The binder covers a mostly helical surface of 2-iminobutanoate/2-iminopropanoate deaminase, where small nonpolar side chains lie among charged ones and loops line the edges. It is a 92-residue minibinder that meets this target with helices 1 and 3.

Target sequence: MTGKKVVATNQAPAAIGPYSQAIKIGNLIFTSGQIPLDPASGRIVDGGAAEQTARVMANLQAVLAAAGAGLEDIVKTTVYIKDMNDFSAINEVYGRYFTQEPPARSCVEVARLPKDVLVEIEAVAVVGNNGGR

Starting binder: GMSPEDRREYSRLFRRARRLFNEMVRVVAGEPDEEAARRMAELREELDRLMKEIADRFPVPAARIELEAVRVATGRYARQFERRLEEARRYQ

Each trial makes swaps in the template, the best binder so far, and is compared with it. All structures and binding effects here are computed, and only experiments could confirm them.

## Trial 1

What do Ala69Leu and Ala73His do on helix 3?

Prediction: The variant ranks far worse. Binder Ala69 rests against target Ala58, and Ala73 grazes target Gln61. The larger pair yields no reliable pose, possibly through crowding.

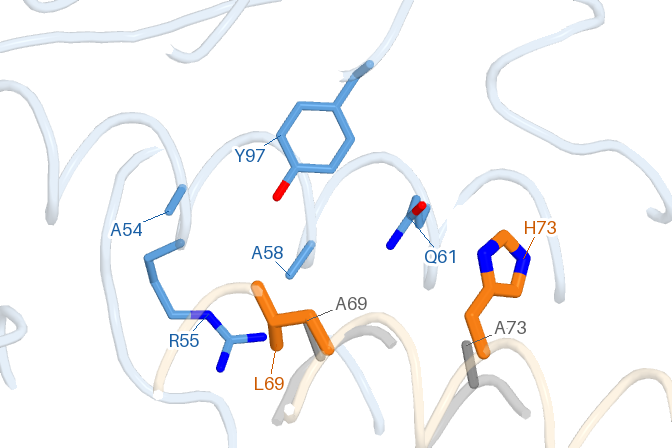
Ala69Leu and Ala73His near target Ala58 and Gln61, with old side chains gray, new ones orange and target residues blue. Throughout, dashed lines are the polar contacts of just the one model drawn; the text goes by what most predictions agree on, which may be fewer bonds.

## Trial 2

How do Arg15Phe and Arg18Tyr fare on helix 1?

Prediction: Binding is predicted to be far weaker. Binder Arg15 hydrogen-bonds to the target's Gly95 backbone, and Arg18 to target Gln61. The aromatic variant cannot be placed confidently, perhaps because it gives up these bonds.

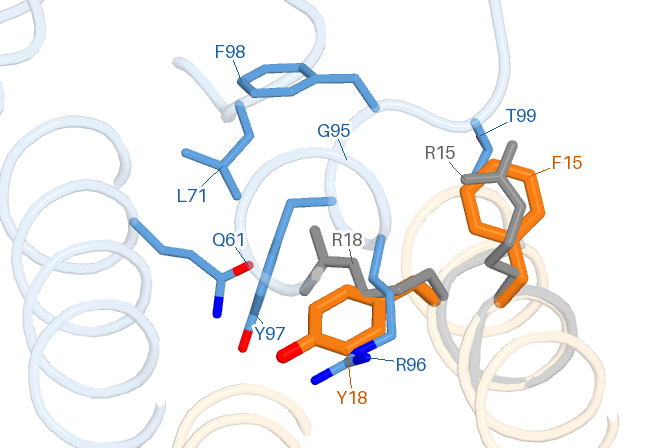
Arg15Phe and Arg18Tyr, overlaid on the template's pose, near target Gln61, Gly95 and Tyr97.

## Trial 3

What follows from Ser11Asp and Ala29Arg on helix 1?

Prediction: This design ranks far better and becomes the template. Position 29, previously without a steady partner, forms salt bridges with target Glu72 and Asp73. Position 11 trades a hydrogen bond for a salt bridge to target Arg96, though near the target's like-charged Glu92. Either new charge pairing could explain the gain.

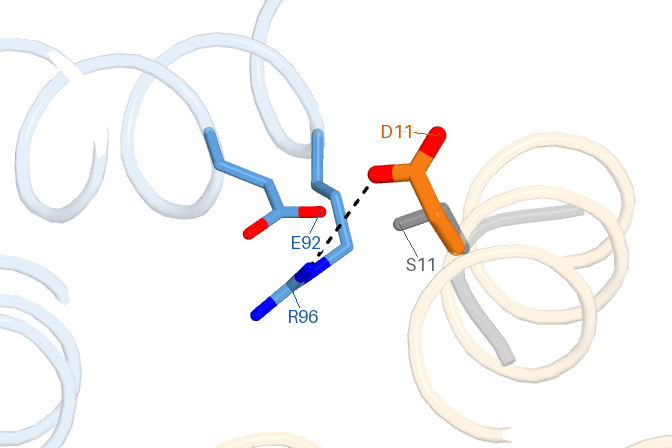
Ser11Asp beside target Glu92 and Arg96.

## Trial 4

How does Arg15Phe do alongside Ala69Gly?

Prediction: The pair ranks far worse. Binder Phe15 still touches target Thr99 but loses the target's Gly95 and Arg96, while Gly69 gives up target Ala58. The pose shifts, and either loss could be responsible.

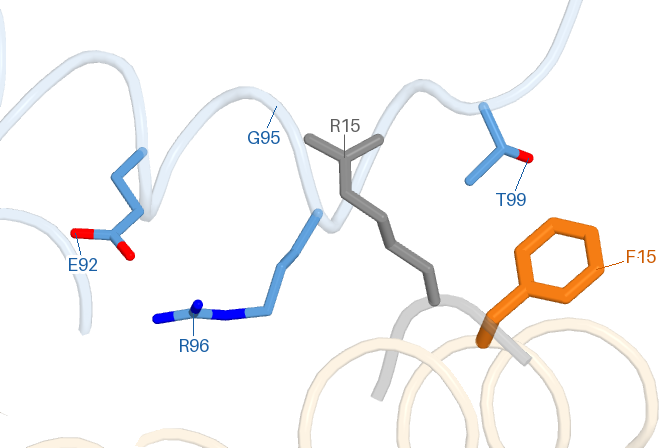
Arg15Phe near target Gly95, Arg96 and Thr99.

## Trial 5

What is the effect of Arg29Lys with Ala73Ser?

Prediction: The variant is predicted to bind far more weakly. Binder Lys29 keeps the bridge to target Asp73 but not target Glu72, suggesting that arginine's broad charged tip spans both acids better. Binder Ser73 gains a hydrogen bond to target Gln61, yet may also carry a cost.

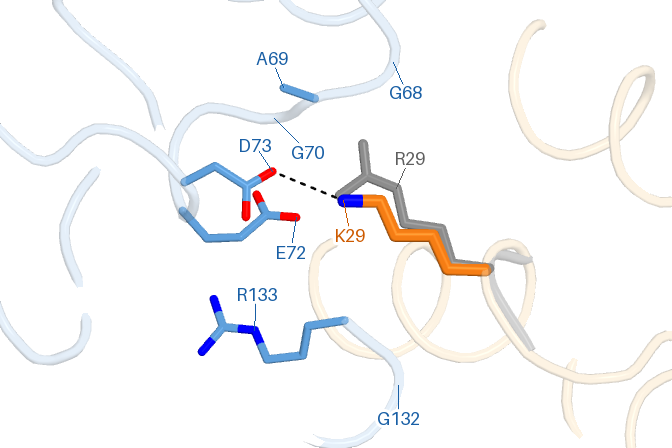
Arg29Lys, with the template overlaid on the new pose, near target Glu72 and Asp73.

## Trial 6

Where do Glu66Trp and Ala73Gly, both on helix 3, leave the design?

Prediction: It ranks far worse. Binder Glu66 forms a salt bridge with target Arg96 and a hydrogen bond with target Tyr97. No dependable pose emerges, plausibly because tryptophan is bulky and uncharged while glycine loosens the helix.

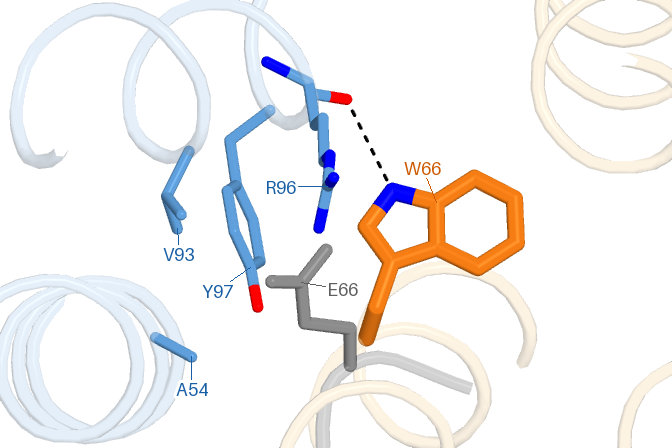
Glu66Trp among target Ala54, Arg96 and Tyr97.

## Trial 7

What happens with Phe14Met and Arg15Asn on helix 1?

Prediction: Far weaker binding is predicted. The binder's Phe14 lies against target Arg96 and Tyr97, and its Arg15 reaches the target backbone. Losing the ring or the reach could matter, but the new pose is too uncertain to say.

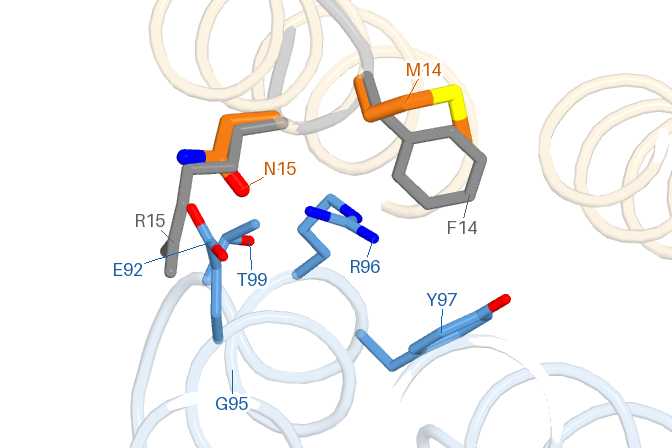
Phe14Met and Arg15Asn, overlaid on the template's pose, near target Gly95, Arg96 and Tyr97.

## Trial 8

How does helix 1 respond to Asp11Ser and Arg18Ile?

Prediction: The design ranks better, and both swaps carry forward. Position 18 loses a salt bridge to target Glu72 but adds target Leu71 to its contacts with target Tyr97 and Thr99, a patch that seems to suit a compact nonpolar residue. Binder Ser11 again hydrogen-bonds to target Arg96. The pose shifts, and binder Arg26 now pairs with target Glu72.

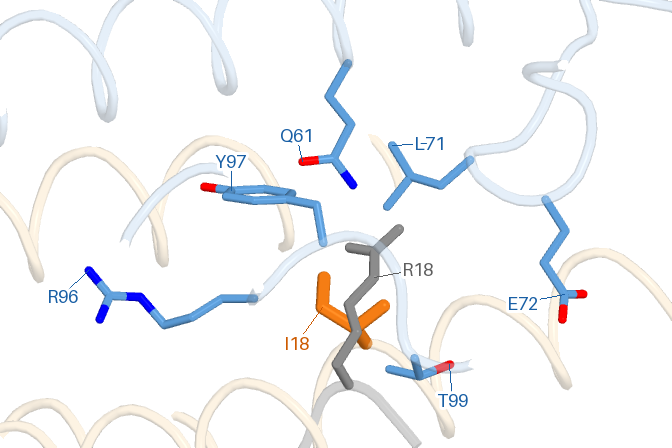
Arg18Ile near target Leu71, Tyr97 and Thr99.

## Trial 9

What do Ala62Leu and Ala69Gly bring to helix 3?

Prediction: This variant is predicted to bind more tightly and becomes the template. Binder Leu62 reaches target Ala50, where alanine only skimmed the surface, and binder Ile65 gains contacts with target Glu51 and Ala54. Binder Gly69 hardly meets target Ala58, but its small size may let the helix settle.

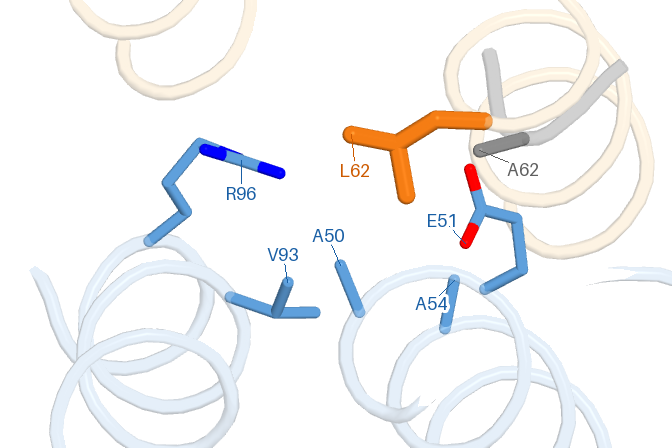
Ala62Leu near target Ala50, Glu51 and Ala54.

## Trial 10

How do Tyr10Asp on helix 1 and Gly69Gln on helix 3 fare?

Prediction: They rank far worse. Position 10 exchanges packing against target Arg96 for a salt bridge, and Gln69 hydrogen-bonds to target Gln61. However, binder Leu62 leaves target Ala50, and Glu66 loses its bond to target Tyr97. Bulk at position 69 may displace its neighbors.

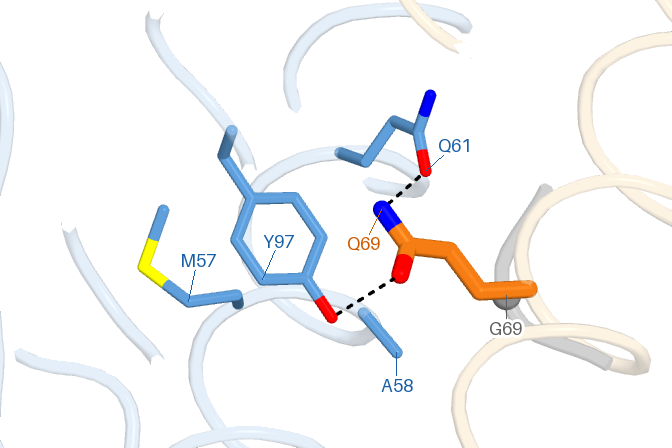
Gly69Gln beside target Ala58 and Gln61.

## Trial 11

What comes of Arg15Lys together with Arg76Leu, which lies on helix 3?

Prediction: The ranking is about the same, so the template stays. Binder Lys15 loses the backbone bond but lies along target Arg96 and Thr99, remaining long and positive. Position 76 keeps target Ala65 and trades target Ala66 for target Gln11 and Ala62. Gains and losses may balance.

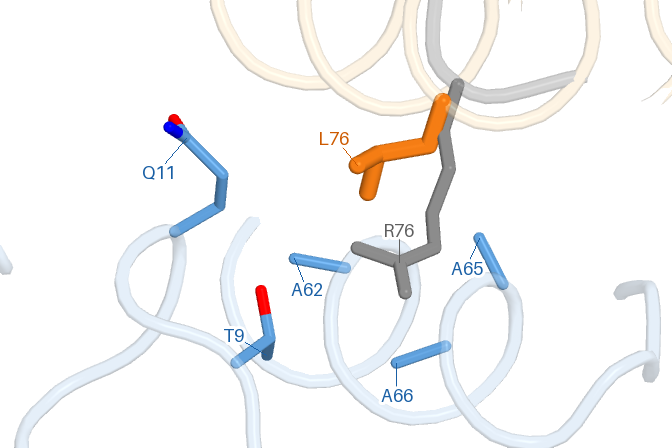
Arg76Leu near target Gln11, Ala62, Ala65 and Ala66.

## Trial 12

What about Phe21Leu on helix 1 with Arg76Met?

Prediction: Tighter binding is predicted, making this the template. Binder Met76 keeps the target's Ala65 and Ala66 and adds its Gln11 and Ala62, while position 21 loses target Leu71. A flexible nonpolar chain plausibly suits this alanine-rich patch, though neither swap is tested alone.

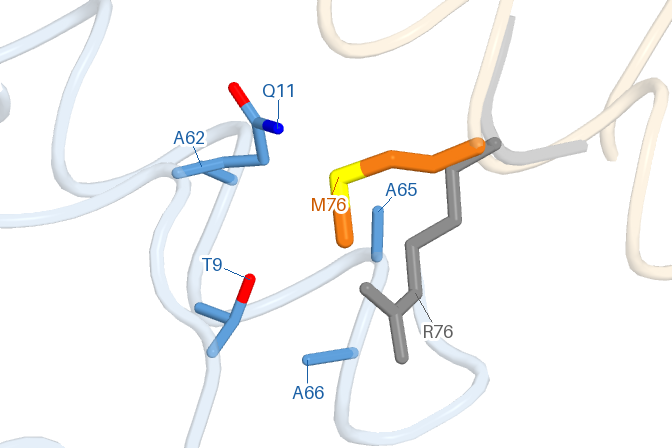
Arg76Met among target Gln11, Ala62, Ala65 and Ala66.

## Trial 13

How do Asn22Tyr on helix 1 and Val70Tyr on helix 3 compare with the template?

Prediction: They rank about level and are not kept. Position 22 retains target Glu72, adding contact with target Leu71 and hydrogen bonds to the backbone of target Tyr97 and Thr99. Position 70 still only brushes target Gln61. The contacts do not explain the lack of gain.

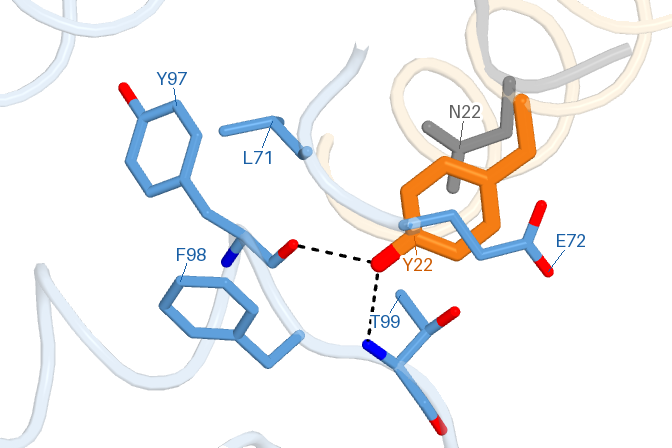
Asn22Tyr near target Leu71, Glu72, Tyr97 and Thr99.

## Trial 14

What do Glu66Leu and Met76Val do on helix 3?

Prediction: The design is predicted to bind far more weakly. Binder Leu66 keeps the packing against target Ala54 and Tyr97 but loses glutamate's salt bridge and hydrogen bond. The shorter Val76 reaches only target Ala65. Both losses may contribute.

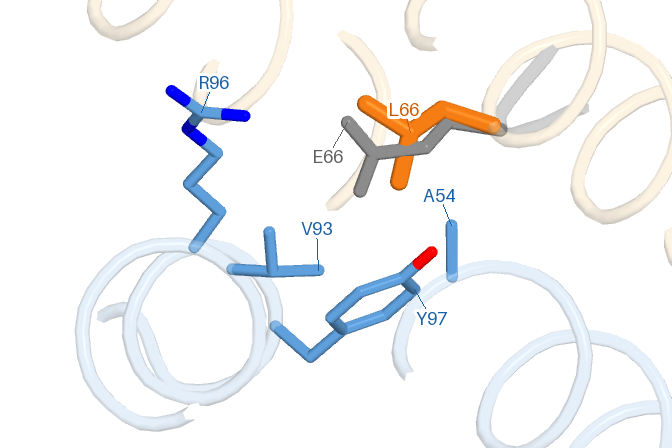
Glu66Leu near target Ala54, Arg96 and Tyr97.

## Trial 15

How does Tyr10Asp fare with Glu66Val?

Prediction: This pair ranks worse. Binder Asp10 forms a salt bridge with target Arg96, but Val66 loses its own and scarcely reaches target Ala54 and Tyr97. An acid at position 10 apparently cannot stand in for binder Glu66.

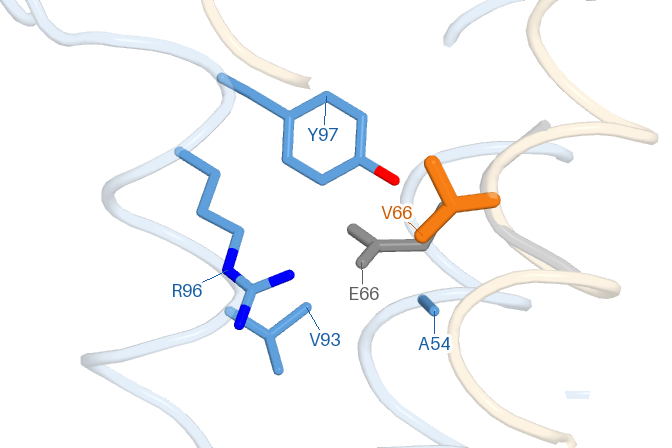
Glu66Val beside target Ala54, Arg96 and Tyr97.

## Trial 16

What results from Ser11Thr on helix 1 and Gln80Ile on helix 3?

Prediction: Predicted binding is essentially unchanged, and the template stands. Binder Thr11 preserves the hydrogen bond to target Arg96. Position 80 loses its bond to the target's Ala65 backbone, perhaps offset by new bonds from binder Arg15 to the backbone of target Phe98 and Thr99.

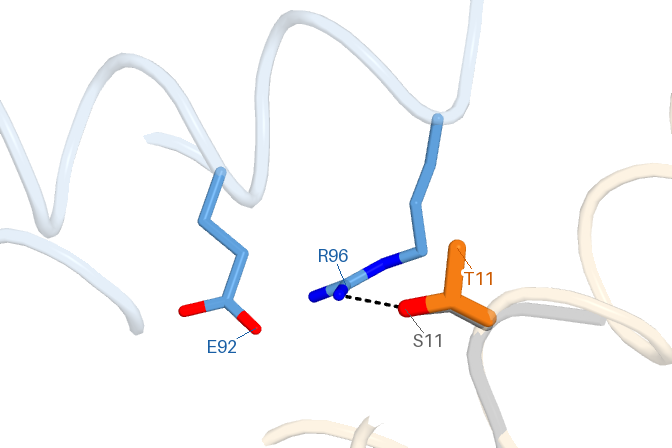
Ser11Thr near target Glu92 and Arg96.

## Trial 17

Where do Arg19Glu on helix 1 and Tyr77Phe on helix 3 leave the design?

Prediction: It ranks much the same, and neither swap is kept. Position 19 touches target Thr99 with either charge. Binder Phe77 stays against target Ala65 and replaces a backbone hydrogen bond to target Ala69 with packing, suggesting the hydroxyl is dispensable.

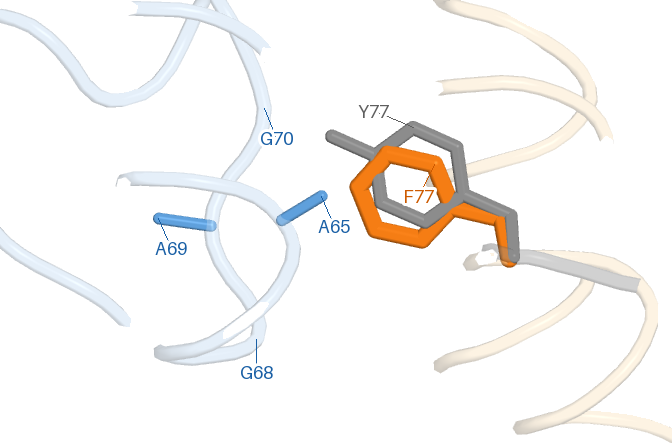
Tyr77Phe near target Ala65 and Ala69.

## What the target wants

The best design comes from trial 12 and ranks far better than the start. It carries Arg18Ile, Phe21Leu, Ala29Arg, Ala62Leu, Ala69Gly and Arg76Met, and its interface is confidently predicted.

Final binder: GMSPEDRREYSRLFRRAIRLLNEMVRVVRGEPDEEAARRMAELREELDRLMKEIADRFPVPLARIELEGVRVATGMYARQFERRLEEARRYQ

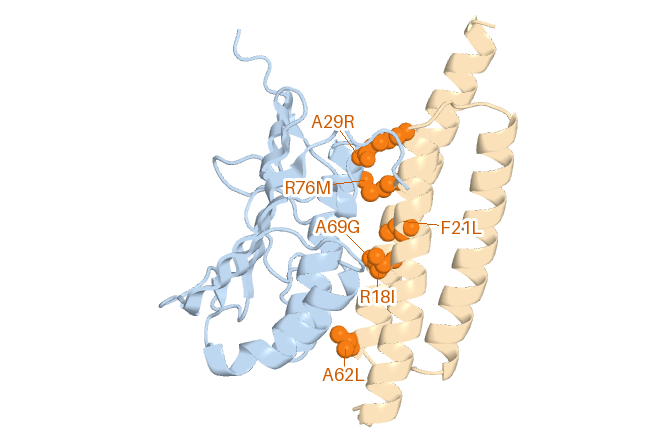
The final complex, with the target pale blue, the binder pale orange and side chains that differ from the start as orange spheres.

Because the swaps come in pairs, each position's preference is an inference. The predictions favor binder Glu66 and Phe14 against target Arg96 and Tyr97, a long positive side chain at binder position 15, and binder Arg29 near the target's acidic Glu72 and Asp73. They also favor nonpolar contacts from binder Ile18 to target Leu71, binder Leu62 to target Ala50, and binder Met76 to the patch around target Ala65.

Binder positions 69 and 73 appear best kept small, with glycine or alanine at 69 and alanine at 73. The predictions argue against bulk there, aromatic or short residues at 15, shortening 76 to valine, and removing the acid at 66, even when the variant gains polar contacts elsewhere.